# Designing an antibody Fv against Mflv_3569

The target is the UPF0235 protein Mflv_3569 from Mycolicibacterium gilvum.

Target sequence: MAELISVRVKPGSRKGPLVEAGEDGALTLYVQERAVDGKANEAVTKLLAEHLGVPRSRIELVSGATSRHKRFRIG

Starting heavy chain (HC) and light chain (LC), each numbered sequentially: VH: QVQLQQWGAGLLKPSETLSLTCAVYGGSLSGHYWSWIRQPPGKGLEWIGEIDQLGSTNYNPSLKSRVTMSVDTSKNQFSLKVSSVTAADTAVYFCARSHTNFTPGHVWGKGTTVTVSS VL: QSVLTQPPSASGTPGQRVSISCSGSSSNIGGYSVWWYQQLPGTAPKLLIFFNRIRPSGVPDRFSGSKSGTSASLAISGLRSEDEADYYCAAWDSIRGAVVFGTGTKVTVL

Predicted structure:
Amino acid sequence: MAELISVRVKPGSRKGPLVEAGEDGALTLYVQERAVDGKANEAVTKLLAEHLGVPRSRIELVSGATSRHKRFRIG
Amino acid sequence: QVQLQQWGAGLLKPSETLSLTCAVYGGSLSGHYWSWIRQPPGKGLEWIGEIDQLGSTNYNPSLKSRVTMSVDTSKNQFSLKVSSVTAADTAVYFCARSHTNFTPGHVWGKGTTVTVSS
Amino acid sequence: QSVLTQPPSASGTPGQRVSISCSGSSSNIGGYSVWWYQQLPGTAPKLLIFFNRIRPSGVPDRFSGSKSGTSASLAISGLRSEDEADYYCAAWDSIRGAVVFGTGTKVTVL
Repeated sequence: MAELISVRVKPGSRKGPLVEAGEDGALTLYVQERAVDGKANEAVTKLLAEHLGVPRSRIELVSGATSRHKRFRIG
Repeated sequence: QVQLQQWGAGLLKPSETLSLTCAVYGGSLSGHYWSWIRQPPGKGLEWIGEIDQLGSTNYNPSLKSRVTMSVDTSKNQFSLKVSSVTAADTAVYFCARSHTNFTPGHVWGKGTTVTVSS
Repeated sequence: QSVLTQPPSASGTPGQRVSISCSGSSSNIGGYSVWWYQQLPGTAPKLLIFFNRIRPSGVPDRFSGSKSGTSASLAISGLRSEDEADYYCAAWDSIRGAVVFGTGTKVTVL
């Protein structure tokens, strides 16, 4: 069974690449890529993989492709 | 940020049904997993189960036959029922929120003490 | 017996490093993320570490987590009197079909 994680994404951000973990454990992923360029989802996936310390191939976007609230499967 | 406030009857007789409610402030039920965990006096933690905003549940098999969880999206609340209680169900019960399934939770309520008389 | 085994106690003096082990198996720690909780007396558990090594905002960086194979470890560097508490690891267990907690470790500051 695979773990599912929900994250918040802020595309087109000068802060990026950056991951912030809030007090409640919420992850917010900042990427410089803009949503309109169609590159933000791959950048977010790469950033999440780096942050969790897992190979990129183990991370799959499973919902929220056009949303700032995305869900990933890890495993 | 998000805050969990929980309540329910604290004193039960054997065979009664334990019923607890957890209200969610500063956040939505959507996009999260909602869990219950209990701790008998002086002992460790036991995961009871989790529920998502659609009502999909995953219960600890050790308790599954007696446990029901539910969500009420209109009230931004989720609930636990444990039927046919015995003294073994005496514990502090915690609600929790997680951003991932299969985990205890990122944010926890303060706990509700439940005592089942012998 | 216990699915995730921790030492019952650990101790140190202020400023020292204390490490707490959490021994599991391939059905839990070996395949799933490890979470660590601090529980002060009379209070709810507080999340210290999630996904093996990530600290929520507000958790001091002297708390660190790691995982190797089927075991995990929580380290507390620069030990302080306020760290005196019970500590629990947790992970999903695919055989039991449940989240399992470690047996707990009482940390004492001498």

All structures and binding effects here are computed predictions, and experiments might show something different.

## The heavy-chain loops and the target's N-terminus

Does HC Y33I/H99G/F102G impair binding? HC Tyr33 grazes target Leu4 and Arg71, HC His99 hydrogen-bonds to the backbone of target Asp24 and Ala26, and HC Phe102 rests on target Met1 and Ala2.

Yes, predicted binding is severely impaired, and no reliable binding arrangement emerges. The glycines probably remove useful surface and loosen CDR-H3.

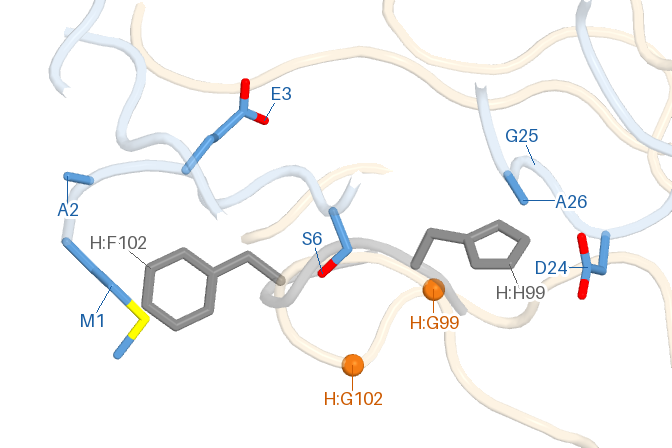
HC H99G/F102G near target Met1 to Glu3 and Asp24 to Ala26, with old side chains gray, new ones orange and target residues blue. The close-ups each come from a single predicted structure, whose polar contacts are dashed; the description keeps to bonds found in a majority of the models.

Would you expect HC G31D/N101T with LC R53N to loosen the binder's hold? HC Gly31 brushes target Ser6 and Arg71, while HC Asn101 and LC Arg53 hydrogen-bond to the target backbone at Leu4 and His51, respectively.

Yes, the modelled hold probably loosens. HC Asp31 and Thr101 add hydrogen bonds, but LC Asn53 has no lasting contact and HC Thr100 leaves target Leu4 and Ile5. These losses may outweigh the gains.

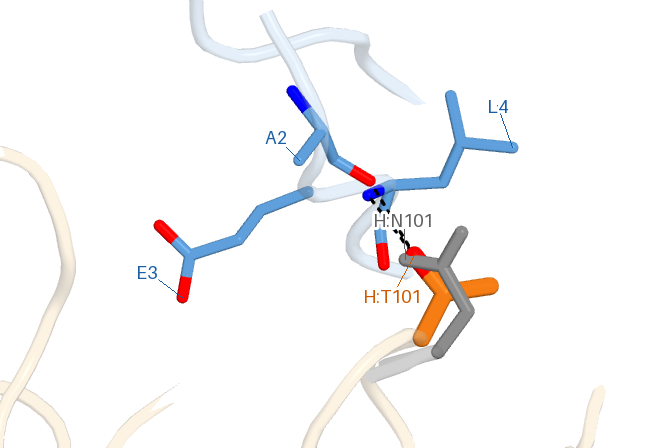
HC N101T beside target Ala2, Glu3 and Leu4.

## The hydrophobic patch and the surrounding rim

Would HC H106N with LC F50T/F51H hurt how the binder sticks? HC His106 lies against target Asp24 and Gly25. LC Phe50 covers target Ala21, Gly25 and Leu27, and LC Phe51 covers target Ile5, Leu52 and Ile74.

Yes, it is predicted to hurt. LC Thr50 hardly reaches the target, and LC His51 meets target Leu27 and Leu52 but loses Ile5 and Ile74. Smaller or more polar side chains seem ill suited to this greasy patch.

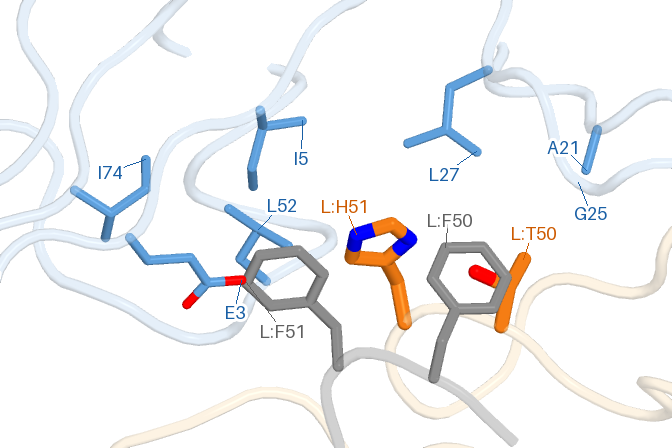
LC F50T/F51H among target Ile5, Ala21, Leu27, Leu52 and Ile74.

Is complex formation favored or disfavored by HC G31W/T103K/H106R? HC Gly31 skims target Ser6 and Arg71, HC Thr103 skims target Glu3, and HC His106 sits on target Asp24 and Gly25.

It is disfavored in the prediction. HC Trp31 spreads over target Ser63 and His69 to Arg71, and HC Lys103 forms a salt bridge with target Glu3. However, HC His99 loses its hydrogen bonds to target Asp24 and Ala26, so the added bulk may unseat the loop.

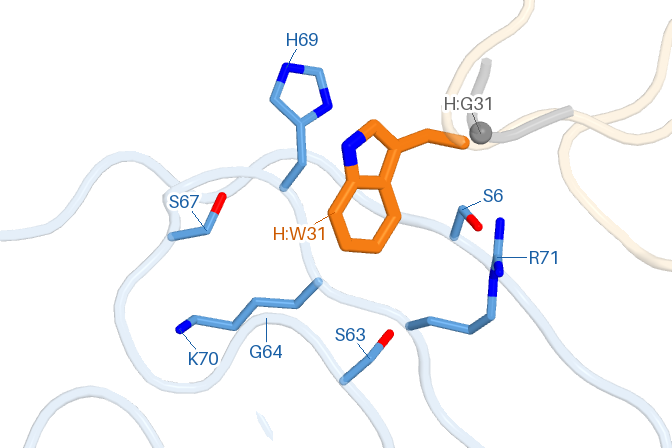
HC G31W near target Ser6, Ser63, His69, Lys70 and Arg71.

Which direction does binding move with HC Y33D/F102N and LC S33H? HC Tyr33 lightly touches target Leu4 and Arg71, HC Phe102 covers target Met1 and Ala2, and LC Ser33 hydrogen-bonds to target Glu3 through both backbone and side chain.

Predicted binding moves sharply downward, leaving the binder's position uncertain. Histidine may fit poorly where serine holds the glutamate, and losing the aromatic rings could add to the cost.

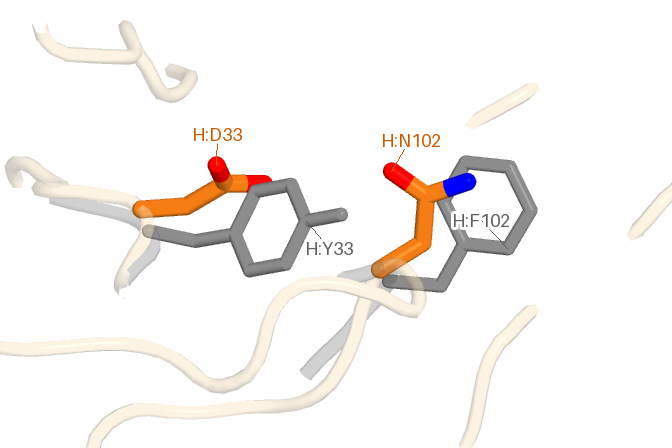
HC Y33D/F102N, with the old binder laid onto the new pose and no target residue close enough to draw.

How would binding shift with LC Y32L/R53L/P56Y? LC Tyr32 lies on target Met1 and Glu3 and hydrogen-bonds to the Met1 backbone. LC Arg53 bonds to the backbone of target His51, and LC Pro56 touches target Glu23.

It is expected to weaken greatly, and no dependable complex is found. Leucine cannot supply either side-chain hydrogen bond, which may be part of the reason. The starting design remains the best design so far.

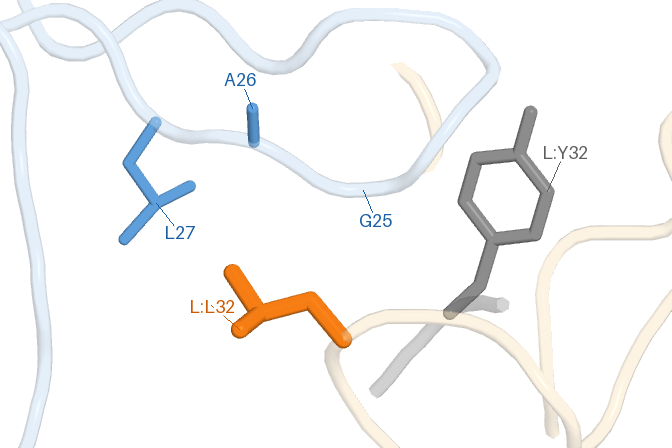
LC Y32L, with the old binder laid onto the new pose, near target Gly25, Ala26 and Leu27.

## CDR-H3 along the target's first strand

Does HC G31D/Q53H/F102P impair binding? HC Gly31 grazes target Ser6 and Arg71, HC Gln53 has no consistent partner, and HC Phe102 rests on target Met1 and Ala2.

No, predicted binding improves, and all three substitutions carry forward. HC Pro102 lies against target Met1 and Glu3, and LC Trp92 now reaches Met1 too, while HC Asp31 and His53 add no contact. Proline may steady the loop, although this trial does not isolate it.

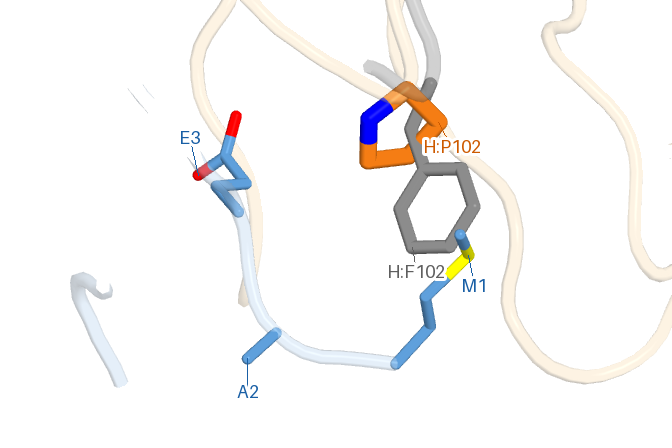
HC F102P beside target Met1, Ala2 and Glu3.

Would you expect HC D31E/N101L/H106L to loosen the hold? HC Asp31 brushes target Ser6 and Arg71, HC Asn101 pairs backbone to backbone with target Leu4, and HC His106 contacts target Asp24 and Gly25.

Yes, the computed hold loosens. HC Glu31 bonds to target His69 and HC Leu101 leans on target Leu4, but HC Leu106 scarcely meets target Asp24, and HC His99 lets go of it. Leucine probably suits this acidic turn poorly.

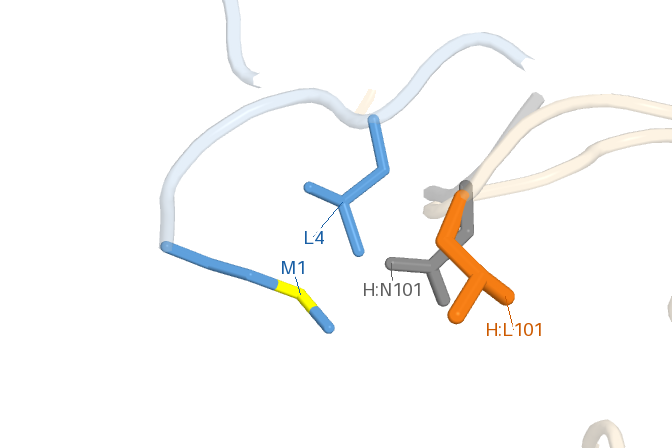
HC N101L near target Met1 and Leu4.

Would HC N101T/H106S with LC R53N hurt how the binder sticks? HC Asn101 pairs with target Leu4, HC His106 sits on target Asp24 and Gly25, and LC Arg53 bonds to the backbone of target Glu50 and His51.

No, the prediction shows no real effect, and the substitutions are not kept. LC Asn53 loses contact, but HC Thr101 presses against target Leu4 and HC Ser106 bonds to the backbone of target Asp24. Gains and losses may cancel.

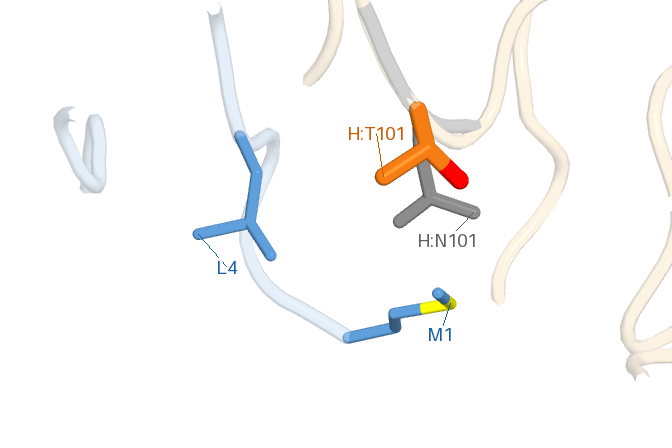
HC N101T near target Met1 and Leu4.

Is complex formation favored or disfavored by HC P104G/H106S with LC R53N? HC Pro104 has no regular target contact, HC His106 meets target Asp24 and Gly25, and LC Arg53 bonds to target Glu50 and His51.

It is predicted to be strongly disfavored, with no trustworthy placement of the binder. The previous trial tolerates HC H106S and LC R53N alongside HC N101T, so the trouble may lie in combining them with a more flexible loop.

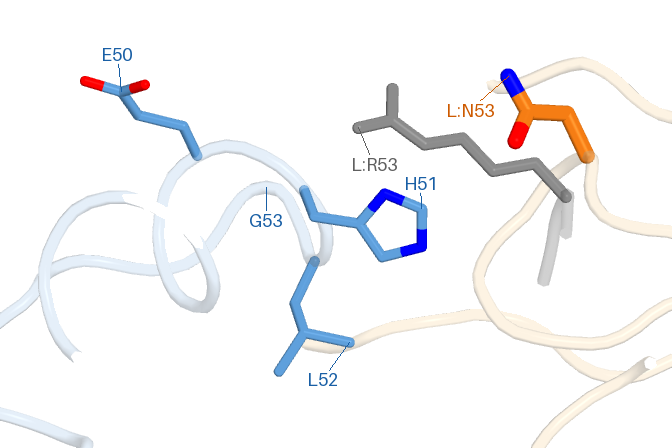
LC R53N near target Glu50, His51, Leu52 and Gly53.

Which direction does binding move with HC T100L/N101K/P104G? HC Thr100 touches target Leu4 and Ile5, HC Asn101 pairs with the Leu4 backbone, and HC Pro104 has no steady partner.

Predicted binding moves upward, and this becomes the best design so far. HC Leu100 settles on target Ile5, HC Lys101 keeps the backbone pairing while lying along target Leu4, and LC Phe51 gains target Val54. Better hydrophobic contact is a plausible cause, and HC Gly104 is acceptable in this company.

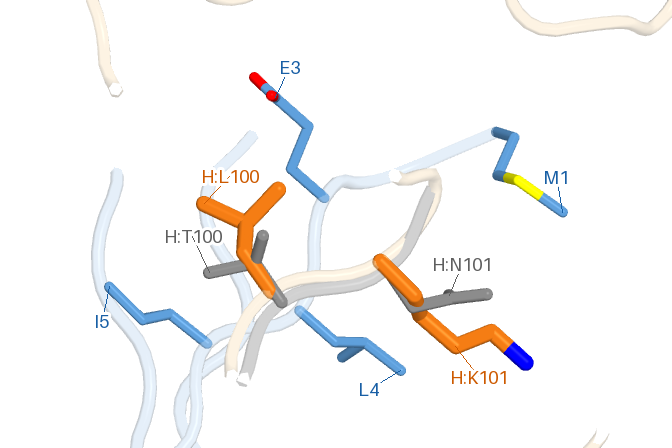
HC T100L/N101K beside target Met1, Glu3, Leu4 and Ile5.

## Both chains around target Glu3 and Ile5

How would binding shift with HC H106R and LC Y32I/R55W? HC His106 rests on target Asp24 and Gly25, LC Tyr32 bonds to target Met1 and covers Glu3, and LC Arg55 skims target Ala21.

It is expected to weaken drastically, and the complex has no clear geometry. This echoes the earlier loss of LC Tyr32, though the bulkier arginine and tryptophan could also interfere.

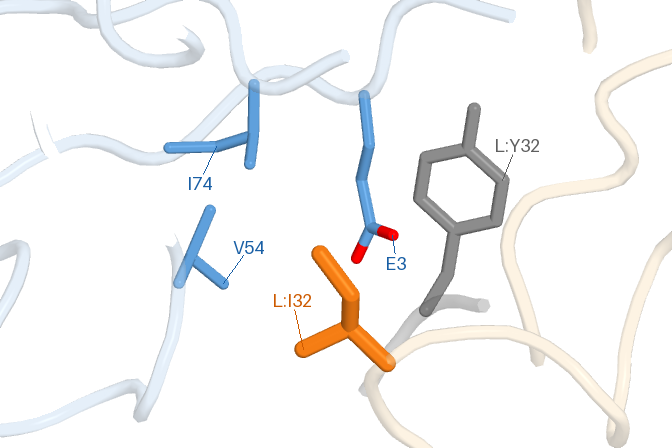
LC Y32I, with the old binder laid onto the new pose, near target Glu3, Val54 and Ile74.

Does HC D31G/H32Y/L100T impair binding? The backbone of HC Asp31 bonds to target Ser6, HC His32 has no lasting contact, and HC Leu100 sits on target Ile5.

Yes, modelled binding is impaired. HC Gly31 and Thr100 only graze the target, HC Tyr32 finds no partner, and LC Phe51 loses target Val54. Threonine may fill the space beside target Ile5 less well than leucine.

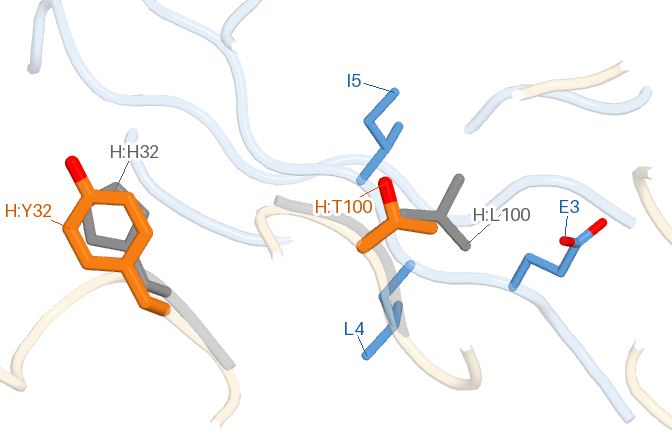
HC H32Y/L100T with target Glu3, Leu4 and Ile5.

Would you expect HC H106K with LC Y32L/F51Y to loosen the hold? HC His106 touches target Asp24 and Gly25, LC Tyr32 holds target Met1 and Glu3, and LC Phe51 nestles among target Leu52, Val54 and Ile74.

Yes, the predicted hold loosens greatly, and no arrangement is convincing. LC Tyr32 is missing again, and a hydroxyl at LC position 51 may be costly to bury among nonpolar residues.

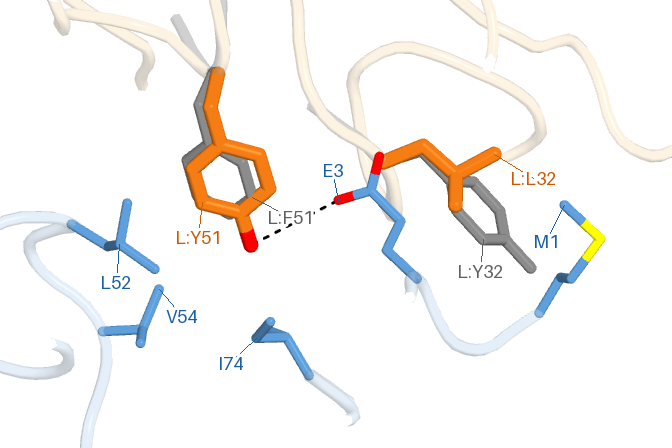
LC Y32L/F51Y with target Met1, Glu3, Leu52, Val54 and Ile74.

Would HC D31G/L100T/K101N hurt how the binder sticks? HC Asp31 bonds to target Ser6, HC Leu100 covers target Ile5, and HC Lys101 pairs with and lies along target Leu4.

Yes, it is predicted to hurt. The backbone bonds survive, HC Thr100 touches target Leu4 and Ile5, and HC His99 regains hydrogen bonds. Yet HC Asn101 no longer leans on target Leu4, and LC Phe51 loses target Val54, suggesting that nonpolar fit matters more here.

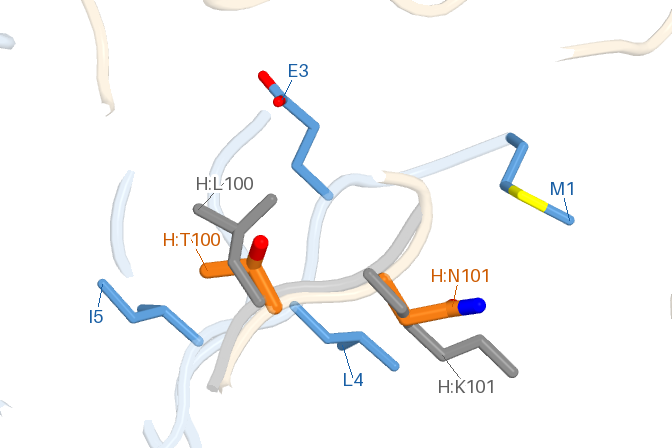
HC L100T/K101N beside target Met1, Glu3, Leu4 and Ile5.

Is complex formation favored or disfavored by HC W34L/H106S with LC F51L? HC Trp34 has no regular target contact, HC His106 meets target Asp24 and Gly25, and LC Phe51 covers target Leu52, Val54 and Ile74.

It is computed to be disfavored. HC Ser106 bonds to the backbone of target Asp24, while LC Leu51 reaches target Ile5 and Leu52 but misses Val54 and Ile74. The patch may need the larger ring, or losing tryptophan may disturb the HC core.

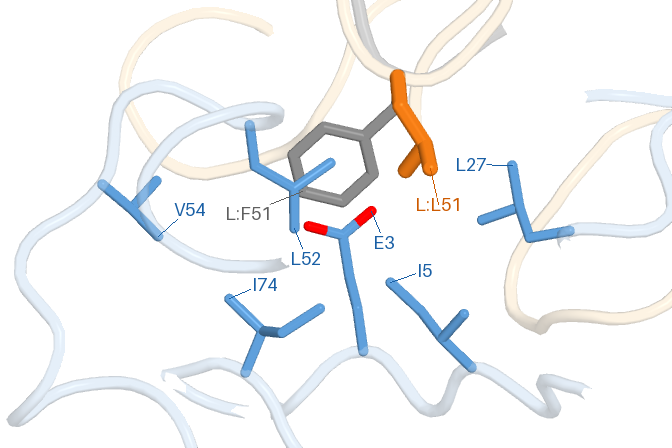
LC F51L among target Ile5, Leu27, Leu52, Val54 and Ile74.

Which direction does binding move with HC D31G/K101N/P102F? HC Asp31 bonds to target Ser6, HC Lys101 runs along target Leu4, and HC Pro102 touches target Met1 and Glu3.

Predicted binding stays about flat, and the best design so far stands. HC Asn101 bonds to the backbone of target Ala2 and Leu4, and HC Phe102 covers target Met1 to Glu3. Since HC D31G/K101N fares worse with L100T than with P102F, HC Leu100 looks important.

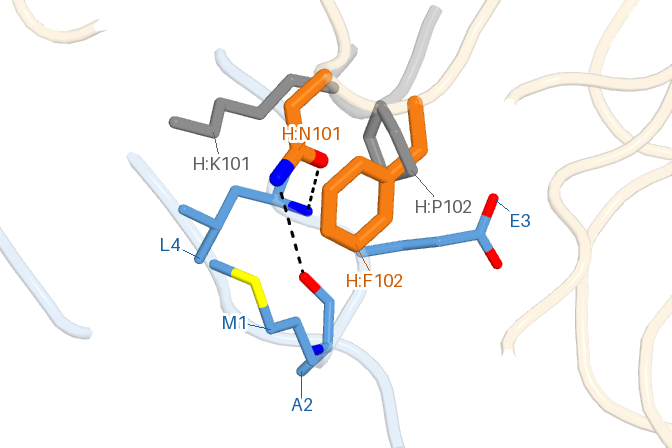
HC K101N/P102F beside target Met1, Ala2, Glu3 and Leu4.

## The edges of the interface

How would binding shift with HC H32Y/T57A/T103S? None of HC His32, Thr57 and Thr103 consistently touches the target.

It is expected to strengthen, and all three substitutions carry forward. The new residues make no steady contact either, so the contacts do not explain the gain.

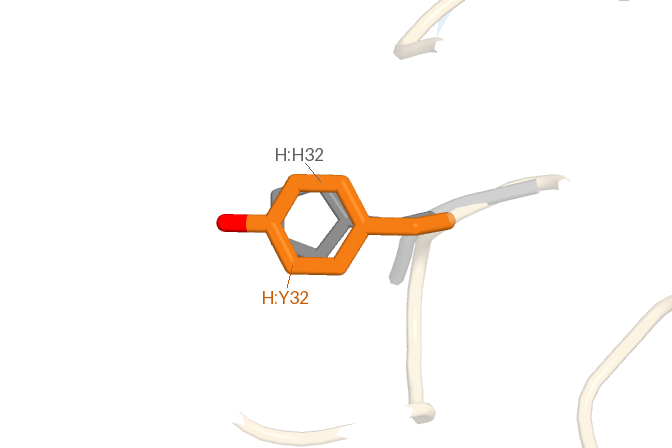
HC H32Y, with no target residue close enough to draw.

Does LC S33Y/R53F/I54L impair binding? LC Ser33 hydrogen-bonds to target Glu3, LC Arg53 bonds to the backbone of target His51, and LC Ile54 rests against that same histidine.

Yes, predicted binding is severely impaired. LC Leu54 keeps its contact, but LC Tyr33 merely leans on target Glu3 and LC Phe53 has no partner. The lost hydrogen bonds probably matter, despite new ones from the CDR-H1 backbone.

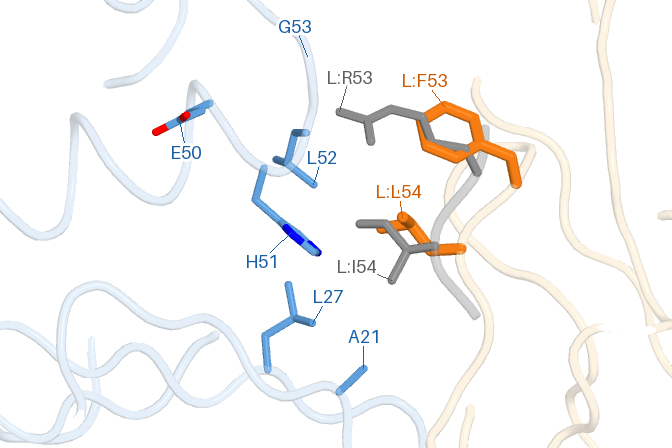
LC R53F/I54L near target Glu50, His51 and Leu52.

## The whole interface

The best design overall carries HC G31D/H32Y/Q53H/T57A/T100L/N101K/F102P/T103S/P104G with an unchanged LC, and is predicted to bind far better than the start.

Final sequence: VH: QVQLQQWGAGLLKPSETLSLTCAVYGGSLSDYYWSWIRQPPGKGLEWIGEIDHLGSANYNPSLKSRVTMSVDTSKNQFSLKVSSVTAADTAVYFCARSHLKPSGGHVWGKGTTVTVSS VL: QSVLTQPPSASGTPGQRVSISCSGSSSNIGGYSVWWYQQLPGTAPKLLIFFNRIRPSGVPDRFSGSKSGTSASLAISGLRSEDEADYYCAAWDSIRGAVVFGTGTKVTVL

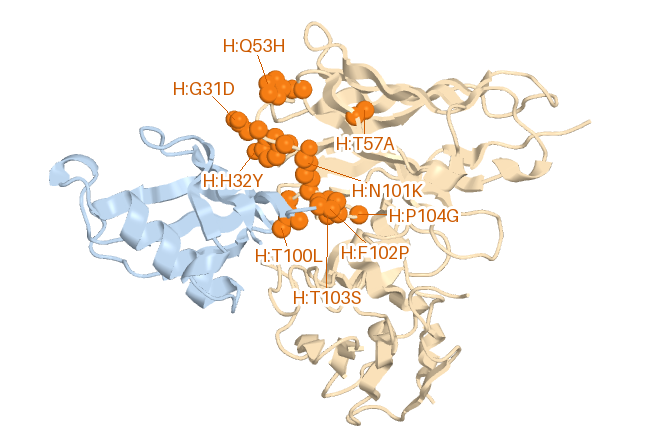
The whole final complex, with the target pale blue, the binder pale orange and side chains that differ from the start as orange spheres.

Along the target's first strand, the predictions favor backbone pairing from HC positions 99 and 101 to target Ser6 and Leu4, with hydrophobic HC Leu100 on target Ile5. There is more latitude at HC positions 101 and 102, where lysine with proline and asparagine with phenylalanine both serve. At target Met1 and Glu3, the predictions favor the hydrogen-bonding ring of LC Tyr32 and the small, polar LC Ser33.

They also favor nonpolar aromatics at LC positions 50 and 51, over target Leu27, Leu52, Val54 and Ile74. Target Asp24 takes a salt bridge from HC Arg97 and contact from HC His106, where serine is tolerated in one combination.

Because every trial changes several residues, these preferences are inferences. They argue against replacing LC Tyr32 with an aliphatic residue, enlarging LC Ser33, making LC Phe51 smaller or more polar, or stripping HC positions 99 and 102 to glycine. New contacts at the rim are not expected to pay when they come with losses in the central ones.